Mutations in a minibinder against an ArsR family regulator

The target is a DNA-binding transcriptional regulator of the ArsR family, from the Terrabacteria group.

Target sequence: MHRHPLSFPPNPADLAHVSGLFQALADPTRLTLLLALQDGEHAVGELTGLLDQPQSTVSRHLGVLRHAGLVIPRRNGPRVQYRLADSHLVGLLTQAFSHAQHHRLGLPGHSAHNQNADTANTGEAS

Starting binder, 70 residues: SELLEEIEFFVLDYEDEEKLAKDFAKVFGLSAEQVEEHINALIEGIKGIDPDAAEKLQEAKEAILKYYAQ

The two are predicted to dock like this:
Amino acid sequence: MHRHPLSFPPNPADLAHVSGLFQALADPTRLTLLLALQDGEHAVGELTGLLDQPQSTVSRHLGVLRHAGLVIPRRNGPRVQYRLADSHLVGLLTQAFSHAQHHRLGLPGHSAHNQNADTANTGEAS
Amino acid sequence: SELLEEIEFFVLDYEDEEKLAKDFAKVFGLSAEQVEEHINALIEGIKGIDPDAAEKLQEAKEAILKYYAQ
């Protein structure tokens, strides 16, 4: 419930890992793949259909996501199925897409608690 | 290695061997000798763990090499 400030300075291994995570996320196709995997495991053929993209393209992007630790392959007989590696990734994507929606709709993306007084921006206090 | 892991999952992602062979040749650009060497190494590494995956890798190798011979 209670948010804590992130450690400073950051653990160097965590910093490197987070940097790699965002590099892997910086692609519209890879973001779309991650969203398609929110509801469970999918084989590449299913993802190809969902994204309307060539299978070789989808397979390559899944390789990037796998290398970054964002998806986990599971062999199921002659097929490979992919799933999201971590439920925290869903939370990250939710916040990012919520921010994008607020930007597109012209909504204030920074006011969460102070509705009546307009005394302080919660972003400044946290 | 990174290349071997990429080959492994690229191959295992496909159901259609003819489509696999065509896409593989375009994506990887390996010689027939390299294809045989790399996929044999994958098969050797996995056959005691996942015989179905090993069989699929073997079938893929044959389809790719057949495509190269055309």
């Amino acid at each position: 419930m209670h948010r804590h400030p992130l450690s400073f300075p950051p653990n160097p291994a965590d910093l490197a890992h987070v940097s790699g995570l965002f590099q892997a996320l910086a692609d519209p196709t890879r973001l779309t793949l991650l969203l398609a995997l929110q509801d469970g495991e999918h084989a590449v053929g299913e993802l190809t259909g969902l994204l309307d993209q060539p299978q070789s393209t989808v397979s390559r992007h899944l390789g990037v996501l796998r290398h970054a630790g964002l998806v986990i392959p599971r062999r199921n007989g002659p097929r490979v199925q992919y799933r999201l590696a971590d439920s925290h990734l869903v939370g990250l994507l939710t916040q990012a897409f919520s921010h994008a929606q607020h930007h597109r709709l012209g909504l204030p993306g920074h006011s969460a608690h102070n509705q009546n007084a307009d005394t302080a921006n919660t972003g400044e206090a946290s | 290695s990174e290349l071997l892991e990429e080959i492994e999952f690229f191959v295992l992602d496909y159901e259609d061997e003819e489509k696999l062979a065509k896409d593989f040749a375009k994506v990887f650009g390996l010689s027939a000798e390299q294809v045989e060497e790399h996929i044999n190494a994958l098969i050797e590494g996995i056959k005691g763990i996942d015989p179905d995956a090993a069989e699929k890798l073997q079938e893929a190798k044959e389809a790719i090499l057949k495509y190269y011979a055309q």

The site spans helices and strands of the target. It combines polar residues (Gln55, Ser56, Ser59), a largely hydrophobic patch (Val44, Pro73, Val80, Tyr82) and positively charged side chains (Arg66, Arg75, Arg79). The binder meets it mainly through its first helix.

All structures here are predicted, and every effect on binding is a computational judgment of the modelled interface, not a measurement. Each mutant is made from the running best, which at first is the starting binder.

Mutant 1. The binder takes threonine in place of Tyr14 and methionine in place of Lys56. Tyr14, in the loop after helix 1, rests against target Gln55 and hydrogen-bonds to the target's Ser56 backbone. Lys56, in helix 4, touches target Pro78 and hydrogen-bonds to its backbone. The pair is predicted to reduce affinity sharply compared with the running best, and is dropped. No reliable bound arrangement emerges. Either lost hydrogen bond could contribute.

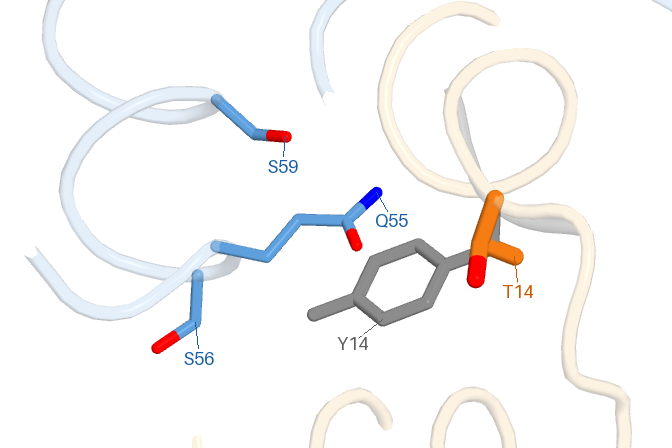
Threonine in place of Tyr14, laid onto the earlier pose, with the old side chain gray, the new one orange and target Gln55, Ser56 and Ser59 blue. Only one of the repeated predictions is pictured each time, with dashes for its possible hydrogen bonds; the discussion ignores those that don't recur across predictions.

Mutant 2. Leucine goes in place of Asp13, a helix 1 residue that contacts target Val44 and Tyr82, hydrogen-bonds to target Ser59 and Tyr82, and makes a backbone hydrogen bond with target Gln55. The mutant is predicted to bind far less strongly than the running best and is set aside. Its position on the target becomes uncertain. Leucine branches like aspartate but has no side-chain oxygens, which suggests that the polar bonds matter.

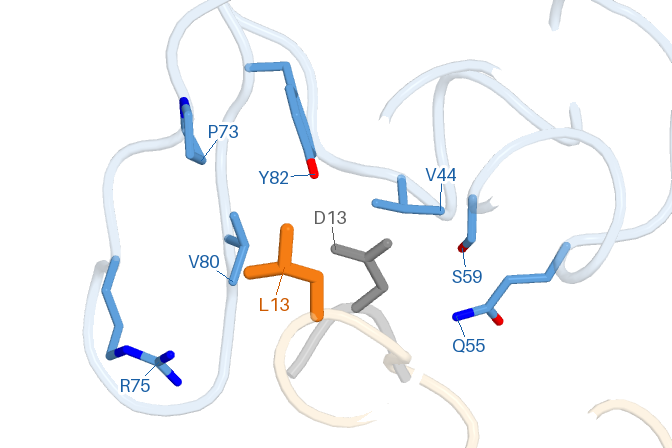
Leucine in place of Asp13, with target Val44, Gln55, Ser59 and Tyr82.

Mutant 3. This mutant has glutamine in place of Tyr14 and leucine in place of Asp23. Tyr14 engages target Gln55 and Ser56, and Asp23 leans on the same serine from helix 2. The binder is expected to hold on much more loosely than the running best, so neither mutation stays. It cannot be placed with confidence, and the loss cannot be assigned to one position.

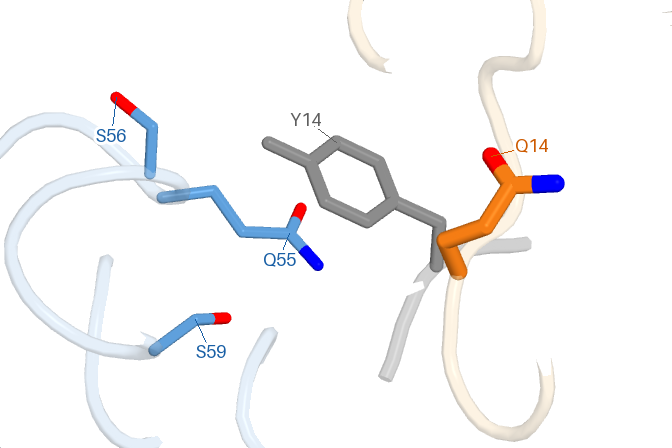
Glutamine in place of Tyr14, laid onto the earlier pose beside target Gln55, Ser56 and Ser59.

Mutant 4. Alanine in place of Asp23 shortens the side chain lying against target Ser56. Computed binding strength is far lower than for the running best, and the aspartate stays. No dependable pose remains. So modest a contact does not explain so large a loss.

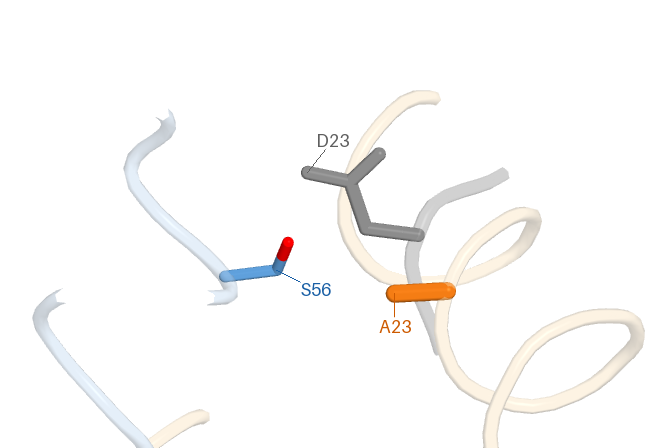
Alanine in place of Asp23, laid onto the earlier pose beside target Ser56.

Mutant 5. Helix 1 takes aspartate in place of Glu6 and leucine in place of Glu8. Glu6 only grazes target Arg66, while Glu8 forms a salt bridge with target Arg75. Predicted affinity goes up greatly, and this becomes the running best. Asp6 forms a salt bridge with target Arg66 and both touches and hydrogen-bonds to target His67, while Leu8 has no lasting contact. Binder Glu2 now meets that histidine too, and binder Lys56 loses its bond to target Pro78. The shorter acid probably positions its charge better, though neither mutation is tested alone.

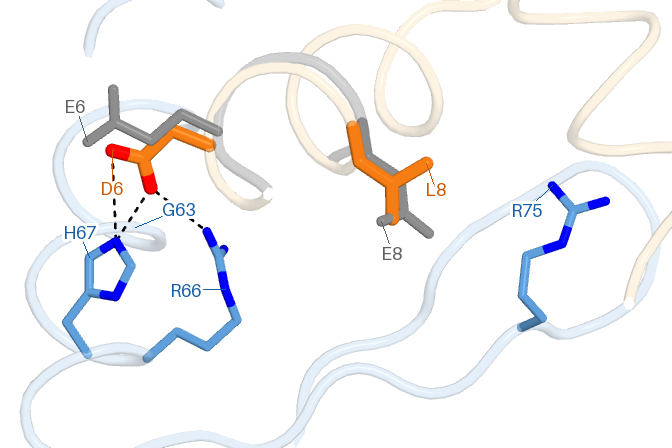
Aspartate in place of Glu6 and leucine in place of Glu8, with target Arg66, His67 and Arg75.

Mutant 6. Tyrosines go in place of Glu5 and Lys26. Glu5, in helix 1, lies against target Arg66 and His67, with a salt bridge to the first and a hydrogen bond to the second. Lys26, in helix 2, has no regular target partner. With both installed, the binder is predicted to prove far inferior, and it is discarded. Its placement is unresolved. Losing the charge pair at position 5 is a plausible cause, but position 26 may contribute.

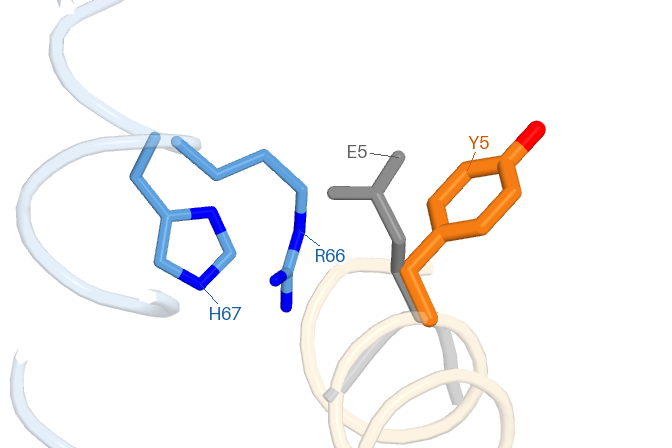
Tyrosine in place of Glu5, with target Arg66 and His67.

Mutant 7. Methionine in place of Asp13 accompanies threonine in place of Tyr14. Between them, the old residues hydrogen-bond to target Gln55, Ser56, Ser59 and Tyr82. The mutations are predicted to reduce affinity greatly and are not kept. No trustworthy pose results. Methionine, like leucine, probably cannot stand in for the carboxylate, although threonine's share is unknown.

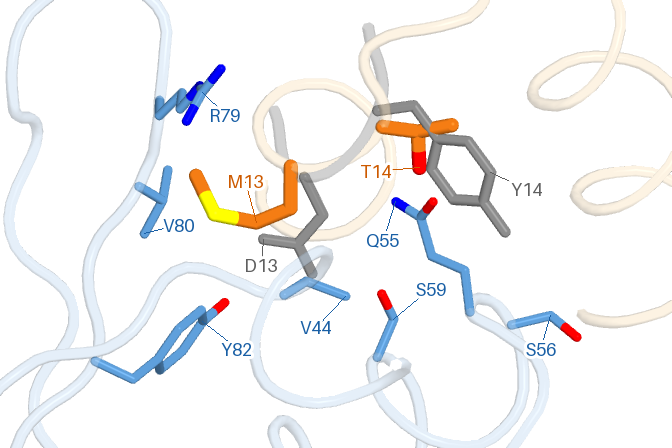
Methionine in place of Asp13 and threonine in place of Tyr14, laid onto the earlier pose near target Gln55, Ser56, Ser59 and Tyr82.

Mutant 8. The binder has tyrosine in place of Glu5 and isoleucine in place of Asp13. The first acid bonds to target Arg66 and His67, the second to target Ser59 and Tyr82. The mutant is computed to bind much less strongly than the running best, which stands. Its docking is uncertain, plausibly because helix 1 loses polar anchors toward both ends.

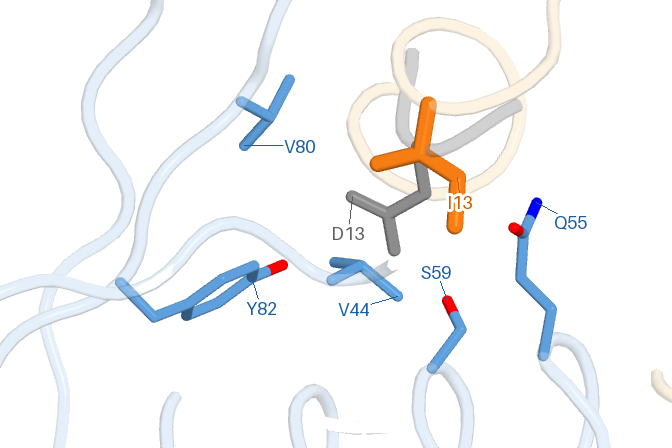
Isoleucine in place of Asp13, with target Val44, Ser59, Val80 and Tyr82.

Mutant 9. Glutamine goes in place of Glu2 and arginine in place of Glu5. Both old helix 1 residues touch target His67, and Glu5 also pairs with target Arg66. The binder is expected to hold on more loosely than the running best, and both acids stay. Gln2 keeps the histidine contact, but Arg5 merely brushes target Arg66, and binder Asp6 no longer nestles against target His67. Repulsion between the arginines is a likely contributor.

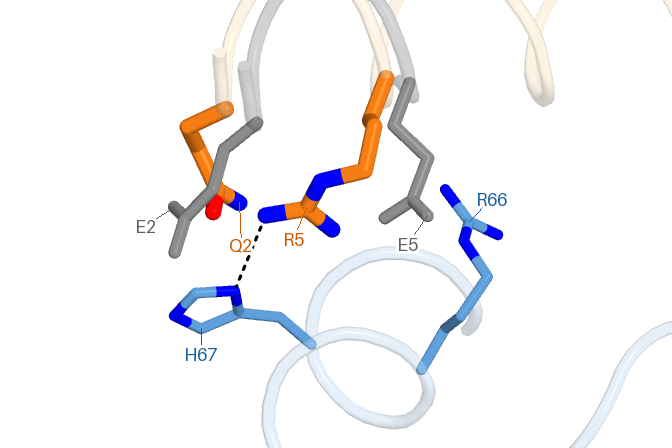
Arginine in place of Glu5 and glutamine in place of Glu2, with target Arg66 and His67.

Mutant 10. The mutations are tryptophan in place of Asp6, which bonds to target Arg66 and His67, and glutamine in place of Tyr14, which meets target Gln55 and Ser56. Modelled binding strength is far lower than for the running best, so both are dropped. There is no convincing bound arrangement. A bulky neutral ring seems ill suited to the aspartate's role, but the loop mutation could also be responsible.

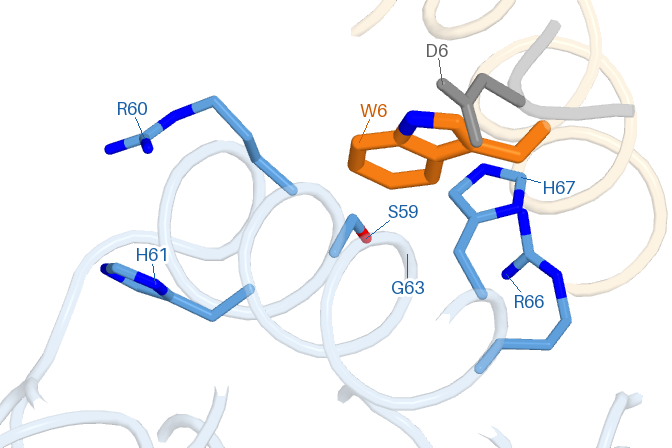
Tryptophan in place of Asp6, laid onto the earlier pose near target Gly63, Arg66 and His67.

Mutant 11. Histidine goes in place of Phe10, whose ring extends from helix 1 over target Ser56 and Ser59. Predicted affinity goes down steeply, and phenylalanine is retained. His10 makes no persistent target contact. Although the serines are polar, this surface appears to favor cover by a larger, nonpolar ring.

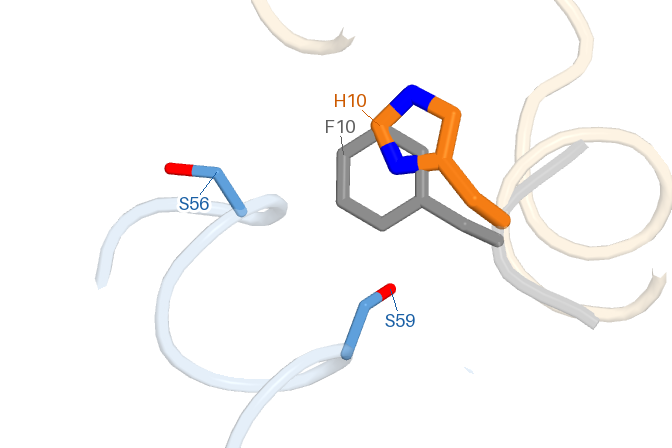
Histidine in place of Phe10, with target Ser56 and Ser59.

Mutant 12. Tyrosine in place of Phe9 adds a hydroxyl to the helix 1 ring that sits on target Arg66, Pro73 and Val80. With it installed, the binder is predicted to prove superior, and it becomes the running best. Tyr9 keeps the same partners, and binder Val27, in helix 2, now reaches target Arg60. No new hydrogen bond accounts for the gain, which may reflect a small shift in seating.

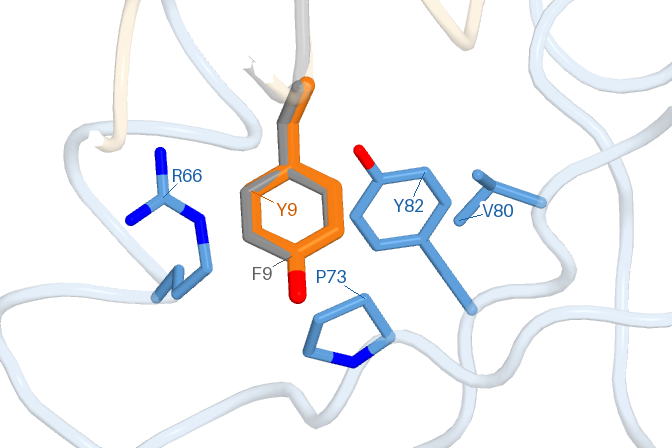
Tyrosine in place of Phe9, with target Arg66, Pro73, Val80 and Tyr82.

Mutant 13. Serine goes in place of Asp50, a loop residue that forms a salt bridge with target Arg75 in the running best. The mutation is predicted to reduce affinity greatly and is not carried forward. Ser50 has no stable hold on the target, presumably because a neutral hydroxyl attracts arginine much less than a carboxylate does.

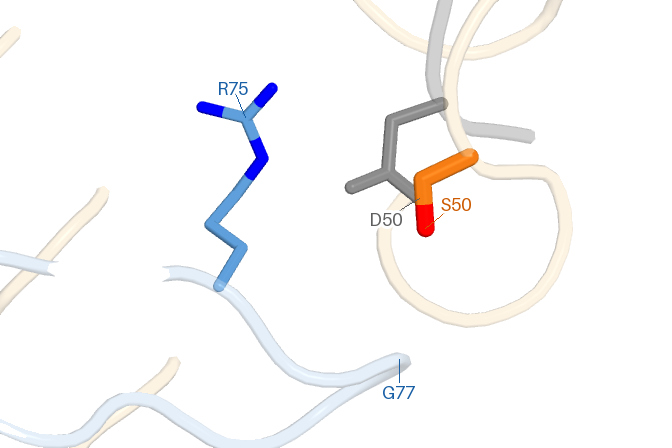
Serine in place of Asp50, with target Arg75 and Gly77.

Mutant 14. Glutamate in place of Asp52 lengthens a helix 4 acid that just skims target Arg75. The mutant is predicted to bind about as strongly as the running best, which is kept. Glu52 does form a salt bridge with that arginine. It may add little because binder Asp50 already offers the same partner a negative charge.

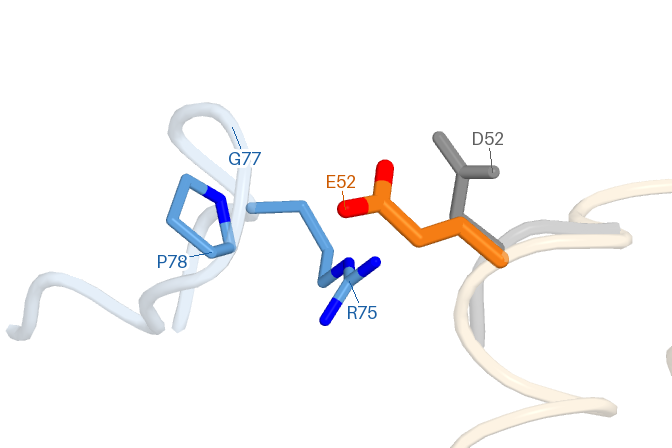
Glutamate in place of Asp52, with target Arg75, Gly77 and Pro78.

Mutant 15. The binder takes glutamine in place of Glu2 and threonine in place of Asp6. Glu2 touches target His67, while Asp6 bonds to both that histidine and target Arg66. The mutant is expected to hold on far more loosely than the running best and is set aside. Gln2 adds a hydrogen bond to the histidine, but Thr6 scarcely reaches the arginine, and binder Glu5 loses its salt bridge as well. The lost charge pairing probably outweighs the new bond.

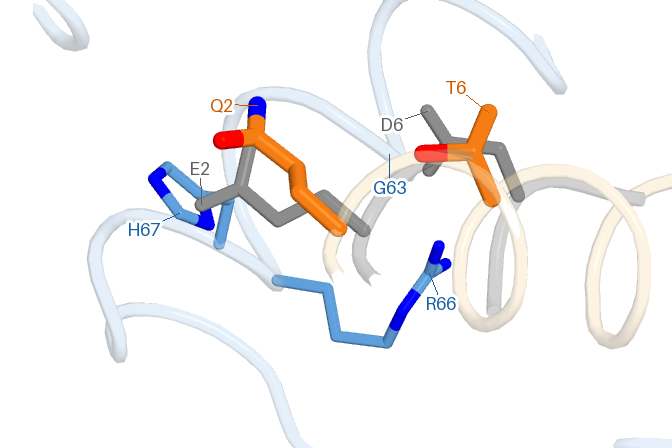
Threonine in place of Asp6 and glutamine in place of Glu2, with target Gly63, Arg66 and His67.

Mutant 16. Glutamate in place of Asp13 extends the acid that engages target Val44, Gln55, Ser59 and Tyr82. Computed binding strength is higher than for the running best, and the mutation is carried forward. Glu13 preserves the aspartate's contacts and also touches target Val80. Binder Glu5 gains packing against target Arg66 and His67, plus a hydrogen bond to the latter. The extra methylene seems to reach more of the hydrophobic patch without sacrificing polar bonds.

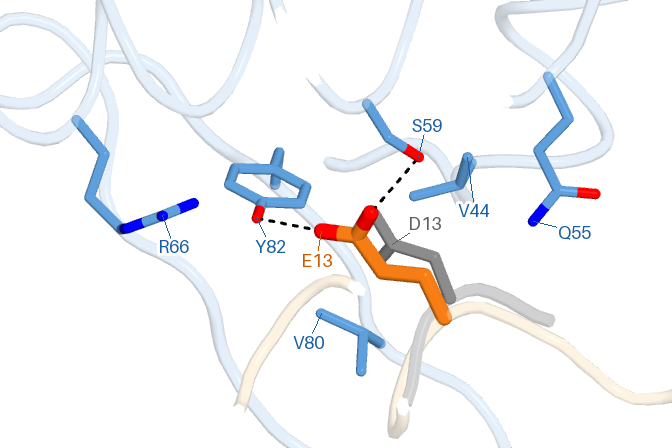
Glutamate in place of Asp13, with target Val44, Ser59, Val80 and Tyr82.

Mutant 17. Glycine goes in place of Asp50, the loop's salt-bridge partner for target Arg75. Predicted affinity goes down, and the aspartate stays. Gly50 makes no sustained target contact. As with serine, the missing charge is the likely cause.

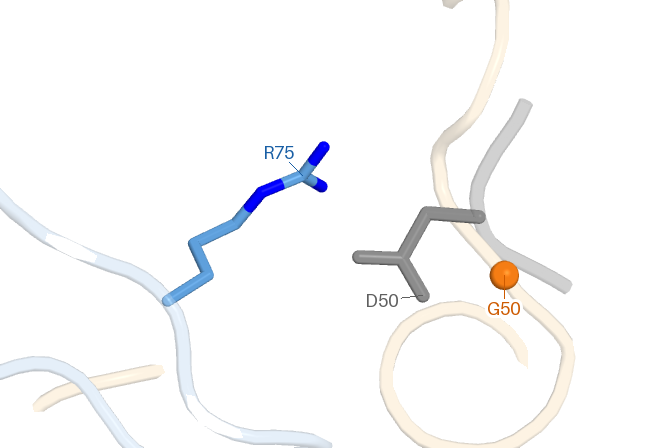
Glycine in place of Asp50, with target Arg75.

Mutant 18. Aspartate returns in place of Glu13, with glycine in place of Tyr14. Glu13 contacts target Val44, Gln55, Ser59, Val80 and Tyr82, and Tyr14 meets target Gln55 and Ser56. The binder is predicted to prove far inferior to the running best and is dropped. It cannot be reliably positioned. Because aspartate supports a pose in earlier designs, suspicion falls mainly on glycine, which removes the ring and may loosen the loop.

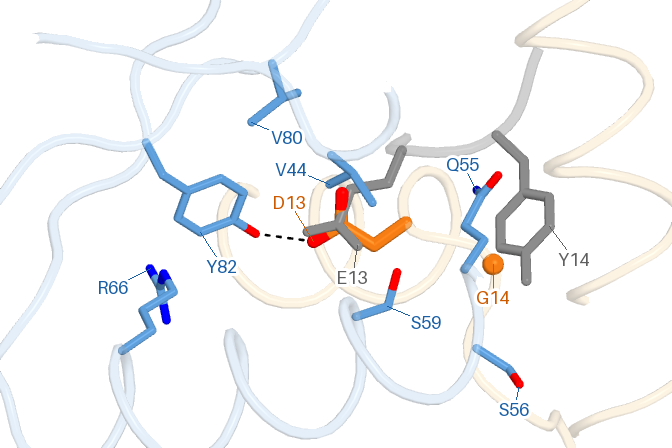
Aspartate in place of Glu13 and glycine in place of Tyr14, with target Gln55, Ser56, Ser59 and Tyr82.

Mutant 19. Tyrosine goes in place of Glu13, which lies against target Val44 and Val80 and hydrogen-bonds to target Ser59 and Tyr82. The mutation is predicted to reduce affinity sharply compared with the running best, and is not kept. No credible pose emerges. The ring is probably too bulky here, and its hydroxyl a poor substitute for a carboxylate.

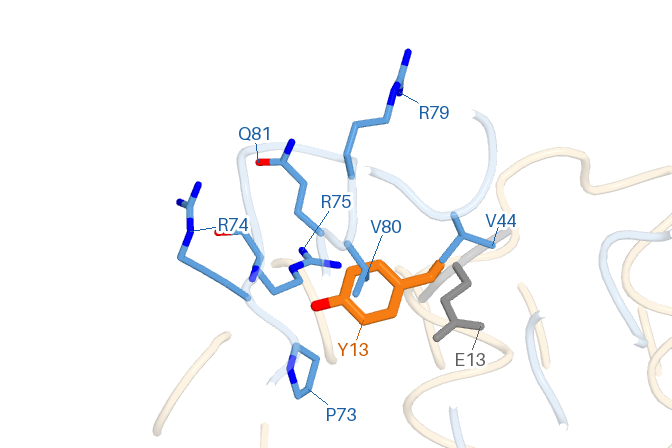
Tyrosine in place of Glu13, laid onto the earlier pose near target Val44, Pro73, Arg75 and Val80.

The overall best is mutant 16, which has a confidently modelled interface and is predicted to bind far more strongly than the start. It carries aspartate in place of Glu6, leucine in place of Glu8, tyrosine in place of Phe9 and glutamate in place of Asp13.

Final binder: SELLEDILYFVLEYEDEEKLAKDFAKVFGLSAEQVEEHINALIEGIKGIDPDAAEKLQEAKEAILKYYAQ

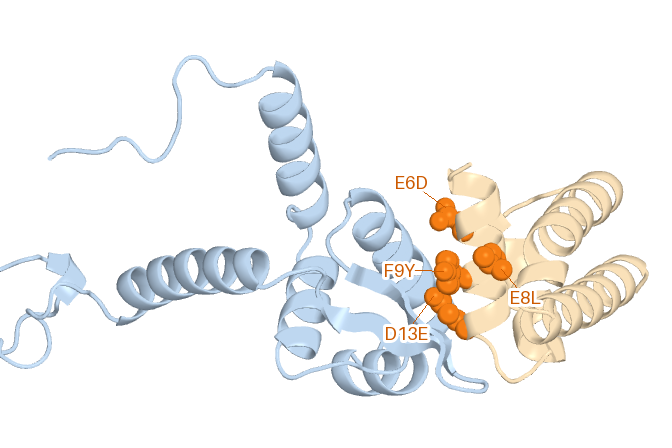
The whole final complex, with the target pale blue, the binder pale orange and side chains that differ from the start as orange spheres.

The predictions favor a binder whose first helix presents well-placed acids and aromatic rings. Binder Glu5 and Asp6 suit target Arg66 and His67. Position 13 favors a carboxylate for target Ser59 and Tyr82, preferably glutamate, which also reaches target Val80. Tyrosine is preferred to phenylalanine at position 9, and phenylalanine to histidine at position 10. Beyond that helix, the predictions favor Asp50 opposite target Arg75, along with Asp23 and Tyr14 beside target Ser56, although Tyr14 is only ever changed alongside another residue.

They argue against hydrophobic or aromatic side chains at binder position 13, small neutral ones at 23 and 50 and, on the evidence of paired mutations, giving up the acids at 5 and 6. An extra salt bridge from position 52 to an arginine that is already paired brings no predicted gain.